Student: The target is a YbaB/EbfC DNA-binding family protein from Amycolatopsis: MSYQDELYHLAREIDATVAAVEQAATGAARNRVTWMLPGELGSVTVTGAGELVDVSVDVAAMKDYSTASLSRQLLLGIQRAEETAARRFETAIAAVRDEERLV

The starting nanobody is: QVQLVESGGGLVQSGDSLRLSCTASGRTFSDYFLGWYRQAPGKRRELVADIGITGSAYYADSVKGRFTISRDNTKDTVYLQMNSLKPEDTAVYYCNAQDAFEPEDYWGKGTQVTVSS

Computed backbone of the complex, before any changes:
């Protein structure tokens, strides 16, 4: 196999990997995932791309915490959900790239 | 199943330091959000400190500058270094972990910290 044939095959593998990554990214934006808020206060729903869609709070659980703690728990819950979605997306994209490289 | 075991609590005097540890068994901590909560008698529970998966830390205003949260994923352990302890820090301290891929929280049984004046 010539050096130029090797470059051609590498370019095709790269193109296939890019296409697979783009398709996975599009699919992630359509998904919805629900996470628990810290301290069992309720839940938050984000997309697979990390966009906040909904927050649901259990009013009965709120009375177990001080107001300052509740505010921080809500903020952290949203940040956790966004961070978790980002990590899952990165892991899925890495797996797609590795699988496409092994032809 | 994750089981969390806290240690390092005790009775100390105002101005002393303590280091709390929380160790997981059953699963690794690397994909967990980790936090410390406390509850004093007759008071509501409060978030004290939290550390994200990438190591970004958060602190309640009442402990900022005195407490430091850290994690060691190779030992599946989260720490709370408590310096310049005050009587108002007296509470049961609870470790909390939430898996990045599962929405359920895990809680330790708590460790007592008592700060005498």
């Amino acid at each position: 196999m010539s050096y130029q044939d090797e470059l051609y095959h590498l370019a095709r593998e790269i193109d296939a990997t890019v296409a697979a990554v783009e398709q996975a990214a599009t699919g992630a934006a359509r998904n919805r995932v629900t996470w628990m808020l810290p301290g069992e206060l309720g839940s938050v729903t984000v997309t697979g791309a990390g966009e906040l869609v909904d927050v649901s709070v259990d009013v009965a659980a709120m009375k177990d915490y001080s107001t300052a703690s509740l505010s921080r728990q809500l903020l952290l819950g949203i940040q956790r959900a966004e961070e978790t979605a980002a990590r899952r997306f990165e892991t899925a994209i890495a797996a797609v790239r590795d699988e496409e490289r092994l032809v | 199943q994750v089981q969390l075991v806290e240690s390092g609590g005790g009775l100390v005097q105002s101005g002393d330091s303590l280091r709390l540890s929380c160790t997981a068994s059953g699963r690794t901590f690397s994909d967990y959000f980790l936090g410390w909560y406390r509850q004093a008698p007759g008071k509501r529970r409060e978030l004290v400190a939290d550390i994200g998966i990438t190591g970004s830390a958060y602190y309640a205003d009442s402990v900022k500058g005195r407490f430091t949260i850290s994690r060691d994923n190779t030992k599946d352990t989260v720490y709370l270094q408590m310096n310049s302890l005050k009587p108002e820090d007296t509470a049961v301290y609870y470790c909390n972990a939430q898996d990045a891929f599962e929405p359920e929280d895990y809680w330790g049984k708590g460790t007592q910290v008592t700060v005498s004046s």

How does it sit?

Tutor: Its framework lies along the target's Lys63 to Leu76, CDR1 and CDR2 face an arginine-rich helix, and CDR3 reaches the strand and loop from target Trp35 to Gly39. Numbering is sequential along each chain, not by an antibody scheme. All structures and outcomes here are computed predictions, not measurements. Each candidate is compared with the template, the best design so far.

Student: What do D31Y and D99W do?

Tutor: This candidate is expected to be a far weaker binder. Binder Asp31 forms a salt bridge with target Arg87 that tyrosine cannot replace, while binder Asp99 only grazes target Trp35. Losing negative charge may hurt, but no reliable placement emerges to check that.

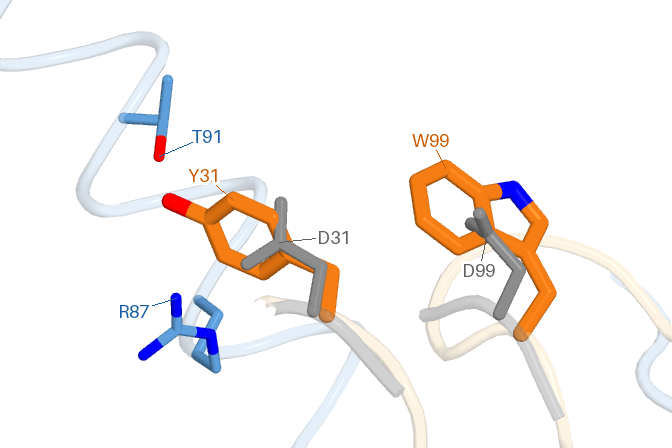
D31Y and D99W overlaid on the template's pose, with old side chains gray, new ones orange, and target Arg87 and Thr91 blue. These views use one predicted model apiece and draw its polar contacts as dashes; the text goes by what most predictions agree on, which may be fewer bonds.

Student: And D50N with Q98E?

Tutor: A much weaker binder is expected, with no settled pose. Binder Asp50 loses the charge that pairs with target Arg80. Binder Gln98 hydrogen-bonds to the target's Met36 backbone, perhaps as a donor, a role glutamate cannot fill.

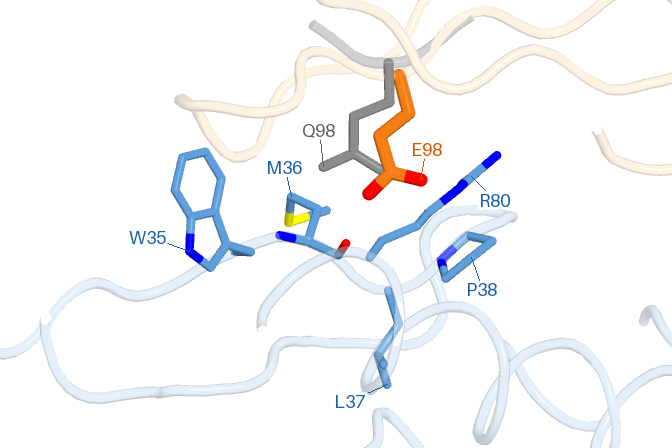
Q98E overlaid on the template's pose, near target Trp35, Met36 and Arg80.

Student: What about Y58W and F101D?

Tutor: This is expected to be a stronger binder, and it becomes the template. Binder Phe101 rests against target Arg88; Asp101 instead makes a backbone hydrogen bond there and a salt bridge with target Arg87. Binder Trp58 keeps the tyrosine's contact with target Arg72 but not Leu76, and binder Asp50 switches its salt bridge from target Arg80 to Arg72. An acid plausibly suits this basic helix, though neither edit is isolated.

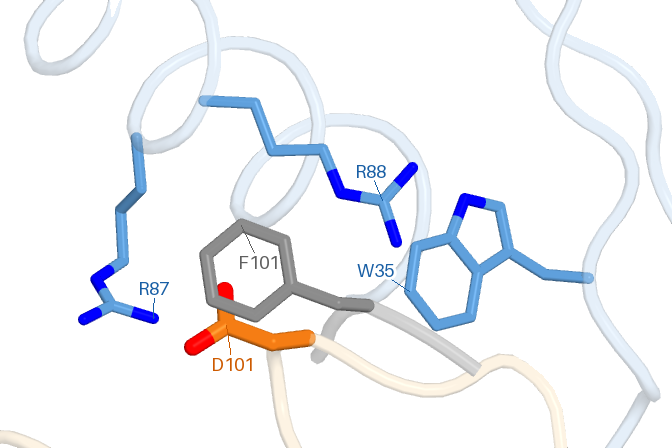
F101D beside target Trp35, Arg87 and Arg88.

Student: Then W58M and D101N?

Tutor: Predicted binding is about the same, so the template stays. Binder Met58 touches target Leu75 and Leu76 as well as Arg72, while binder Asn101 gives up the bridge to target Arg87. The extra packing, or binder Asp61 pairing with target Arg72 again, may compensate.

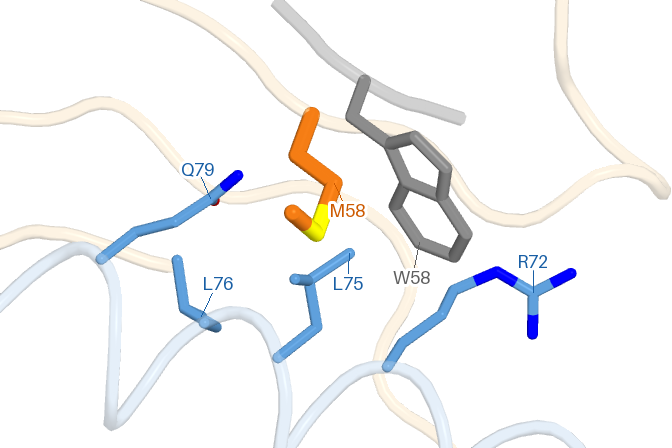
W58M beside target Arg72, Leu75 and Leu76.

Student: How about W58L and D101Q?

Tutor: Expect a weaker binder. Binder Gln101 also loses the bridge to target Arg87, and binder Leu58 reaches target Arg72 and Leu75 but not Leu76. It may compensate less than methionine, though the contacts differ too little to be sure.

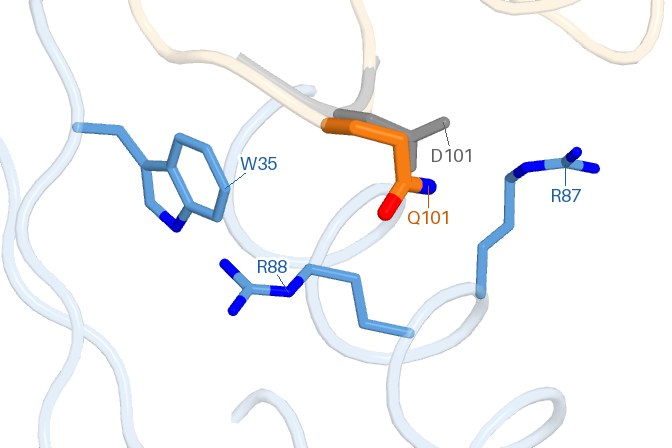
D101Q near target Trp35, Arg87 and Arg88.

Student: What follows from F33L and D99N?

Tutor: They are expected to make a far weaker binder, and its position is uncertain. Binder Phe33 lies against target Arg80 and Glu83, where leucine may fit less well than a flat ring. Neutralizing binder Asp99 could also matter.

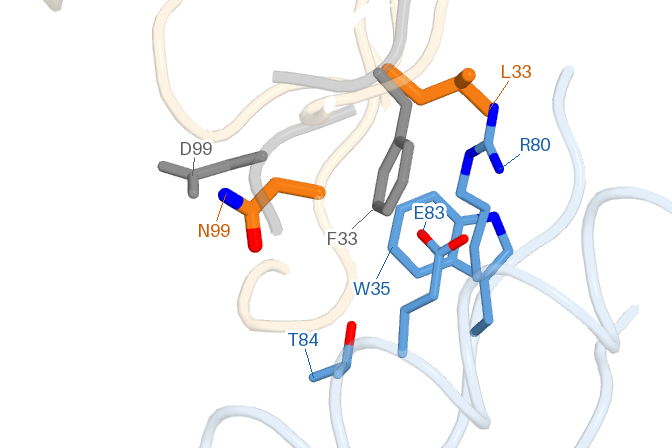
F33L and D99N with target Trp35, Arg80 and Glu83.

Student: And D50N with Q98V?

Tutor: Again a far weaker binder is expected, without a dependable pose. Asparagine cannot keep binder Asp50's salt bridge to target Arg72, and valine's side chain cannot hydrogen-bond to target Met36. Both D50N candidates also change binder Gln98, so the causes remain entangled.

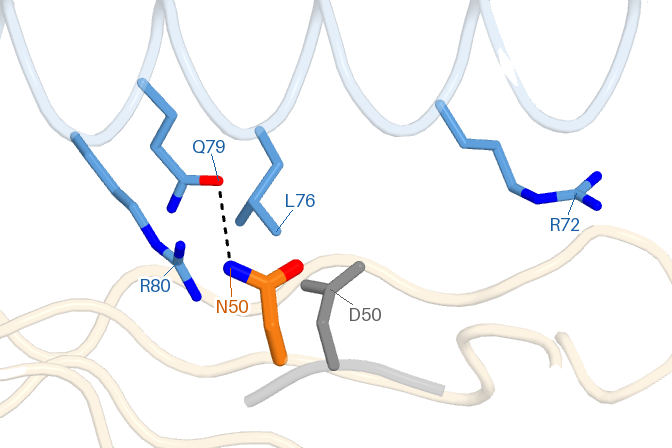
D50N near target Arg72, Leu76 and Arg80.

Student: What of A100N and P103T?

Tutor: The candidate is expected to be a much weaker binder. In the template, binder Ala100's backbone bonds to target Thr84, while binder Pro103 sits against target Trp35 and pairs backbones with Met36. The edits may reshape CDR3, but no trustworthy pose shows how.

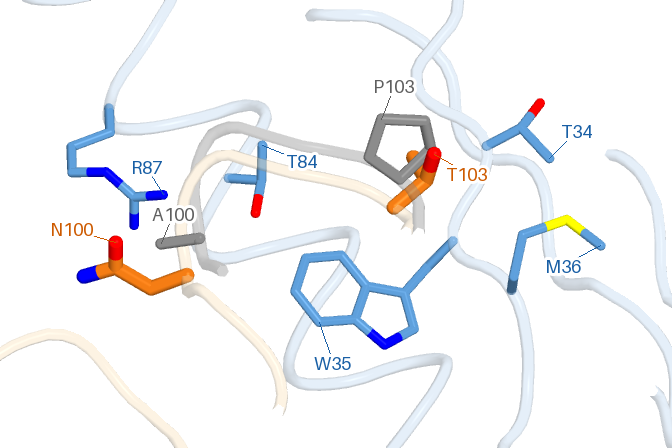
A100N and P103T with target Trp35, Met36 and Thr84.

Student: And F33I with D101G?

Tutor: That pair is expected to give a far weaker binder, with no clear placement. It removes both the ring against target Arg80 and the acid paired with target Arg87; either loss could be responsible.

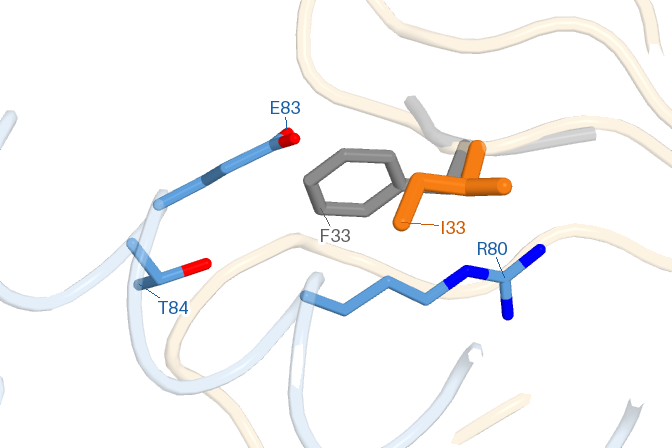
F33I overlaid on the template's pose, beside target Arg80, Glu83 and Thr84.

Student: How do N96K and P103I fare?

Tutor: Expect a much weaker binder, its pose unresolved. Binder Asn96 has no consistent target contact, so contacts say little about the lysine. Isoleucine may fit poorly where binder Pro103 meets target Trp35.

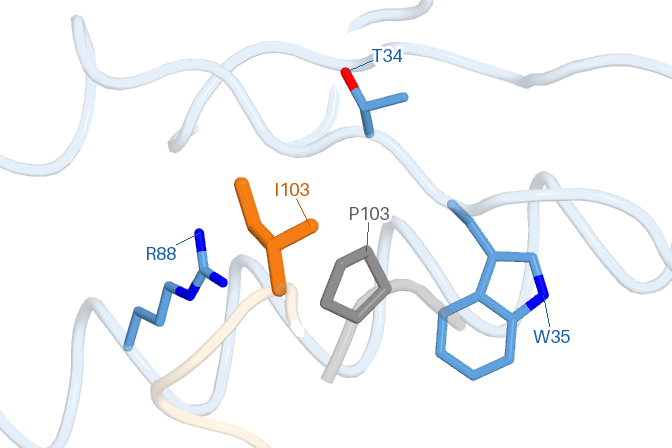
P103I near target Thr34, Trp35 and Arg88.

Student: What about I53Y and P103W?

Tutor: This too is expected to be a far weaker binder. Binder Ile53 only brushes target Arg87, and binder Pro103 lies against the target's strand. Both replacements add bulk, but without a credible pose, crowding is only a guess.

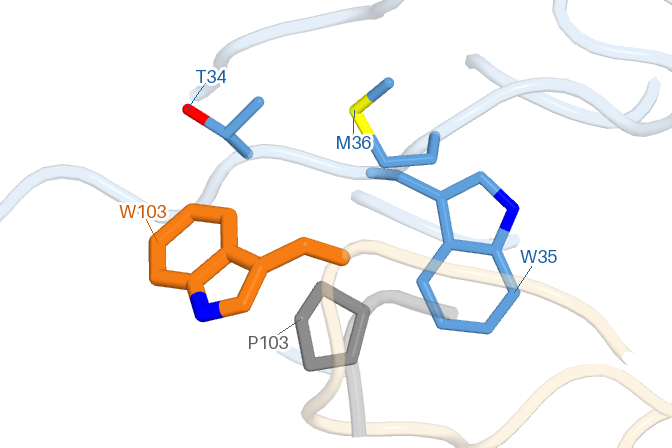
P103W beside target Thr34, Trp35 and Met36.

Student: And A100E with D105E?

Tutor: It is expected to bind about as well, and neither edit is kept. Binder Glu100 retains the backbone bond to target Thr84 and adds a salt bridge with Arg87. Binder Glu105 gains hydrogen bonds to the backbone of target Gly39 and Glu40 but, like aspartate, sits near Glu40's negative charge. The contacts don't explain why these additions bring no gain.

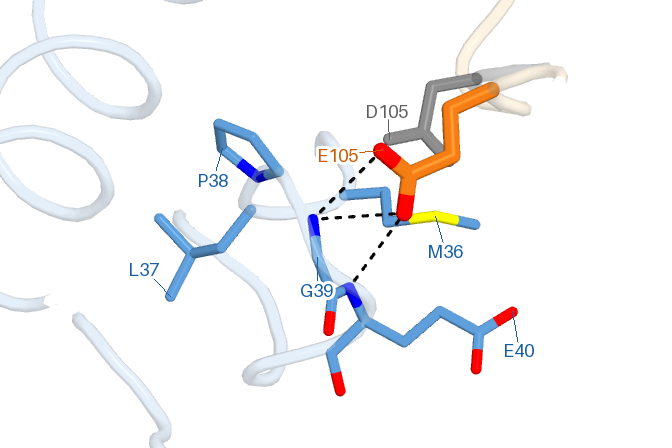
D105E along target Met36 to Glu40.

Student: What happens with D101Y and P103W?

Tutor: A weaker binder is expected. Binder Tyr101 lies against target Arg88 but forfeits the Arg87 bridge. Binder Trp103 covers target Thr34 to Met36, trading the backbone pairing with Met36 for a hydrogen bond to Thr34's backbone. So tryptophan can fit here, though the pair does not help.

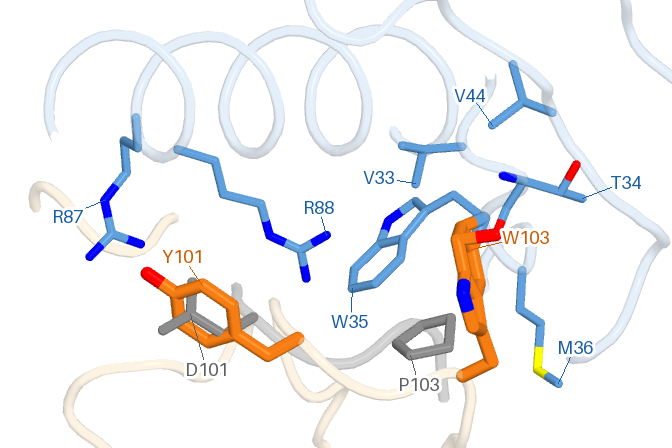
D101Y and P103W with target Thr34, Trp35, Met36, Arg87 and Arg88.

Student: And L34Y with P103G?

Tutor: This candidate is expected to be a far stronger binder, and both edits enter the template. Binder Tyr34, like leucine, hardly reaches target Arg80. Binder Gly103 loses most of proline's contact, but binder Gln98 now packs against and hydrogen-bonds to target Trp35, and binder Asp105 meets target Met36. Glycine may let CDR3 settle differently, though tyrosine could contribute from within the nanobody.

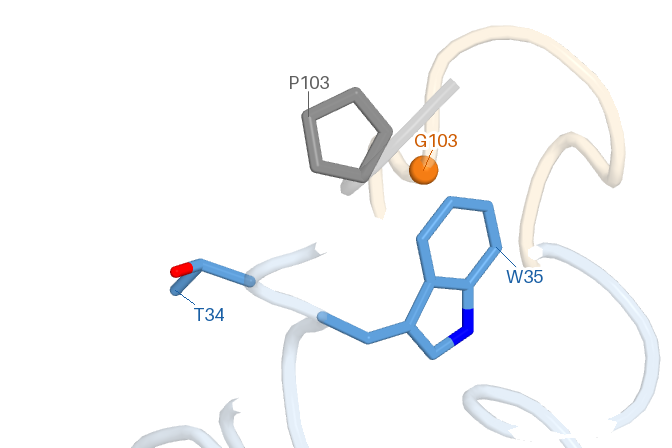
P103G beside target Thr34 and Trp35.

Student: How about D50G and D99L?

Tutor: A far weaker binder is expected, with no convincing pose. Glycine removes binder Asp50's bridge to target Arg72 and its contact with Leu76. Binder Asp99 scarcely meets the target, but might support CDR3's shape.

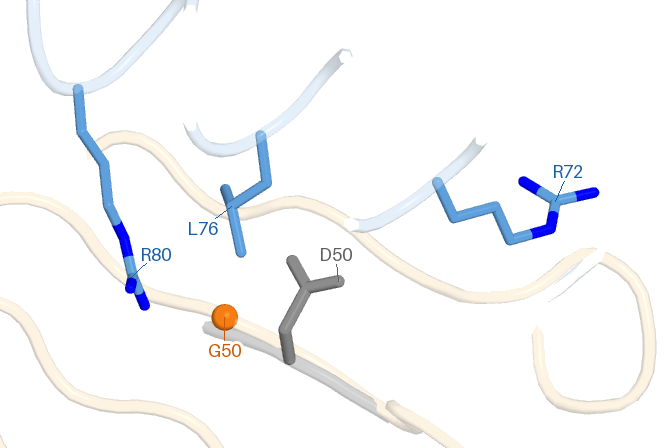
D50G near target Arg72, Leu76 and Arg80.

Student: What do F33Y and D105E do?

Tutor: They are expected to yield a stronger binder, and both are kept. Binder Tyr33 keeps a ring against target Arg80 and adds hydrogen bonds to Glu83 and Arg87. Binder Glu105 trades contact with target Met36 for Pro38 and bonds to the Gly39 and Glu40 backbone. Since D105E brings no gain alongside A100E, the new hydroxyl may matter more, but the templates differ.

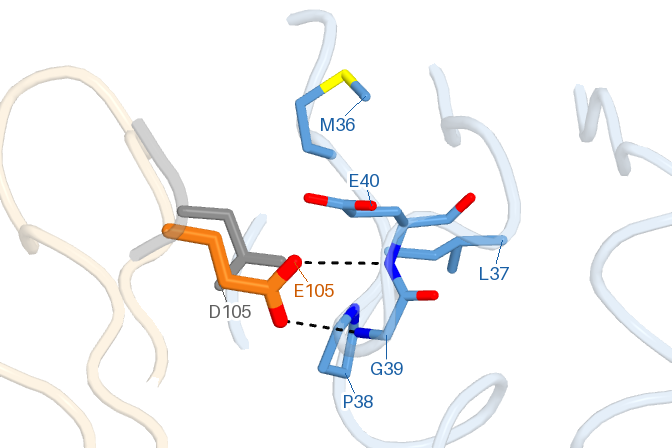
D105E beside target Pro38, Gly39 and Glu40.

Student: Which design is best overall?

Tutor: That one, carrying F33Y, L34Y, Y58W, F101D, P103G and D105E. It is expected to be a far stronger binder than the start, with a confidently modelled interface.

Its sequence is: QVQLVESGGGLVQSGDSLRLSCTASGRTFSDYYYGWYRQAPGKRRELVADIGITGSAWYADSVKGRFTISRDNTKDTVYLQMNSLKPEDTAVYYCNAQDADEGEEYWGKGTQVTVSS

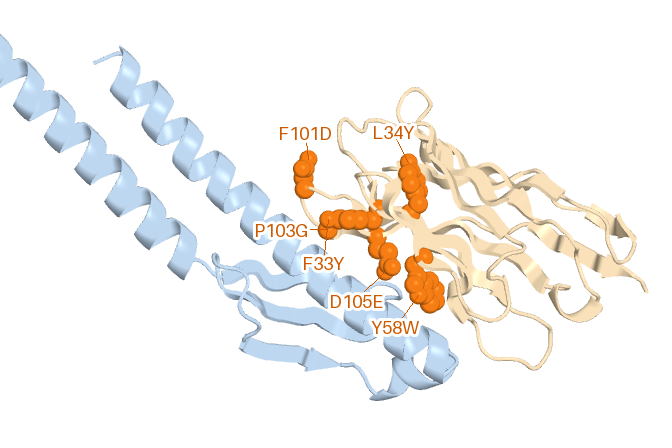
The final complex, with the target pale blue, the binder pale orange and the changed side chains as orange spheres.

Student: So what does this target want from a binder?

Tutor: Against its basic helix, the predictions favor rings and acids: binder Tyr33 on target Arg80, and binder Asp50 and Trp58 on target Arg72. Binder Asp101 also fits, though it ends with a backbone bond to target Arg88 and no salt bridge, and the Met58 and Asn101 pairing is tolerated.

Along the target's strand and loop, they favor hydrogen-bonding side chains, binder Gln98 and Glu105, with flexible Gly103 accompanied by Tyr34. The binder's framework Tyr37, Arg44, Arg45 and Leu47 hold the target's Lys63 to Gln73 through packing and backbone hydrogen bonds, though no edit tests them.

In the binder, they disfavor aliphatic residues at 33, replacing Asp50, Gln98 or Asp99, and branched or bulky residues at 103. Each of those warnings rests on paired edits.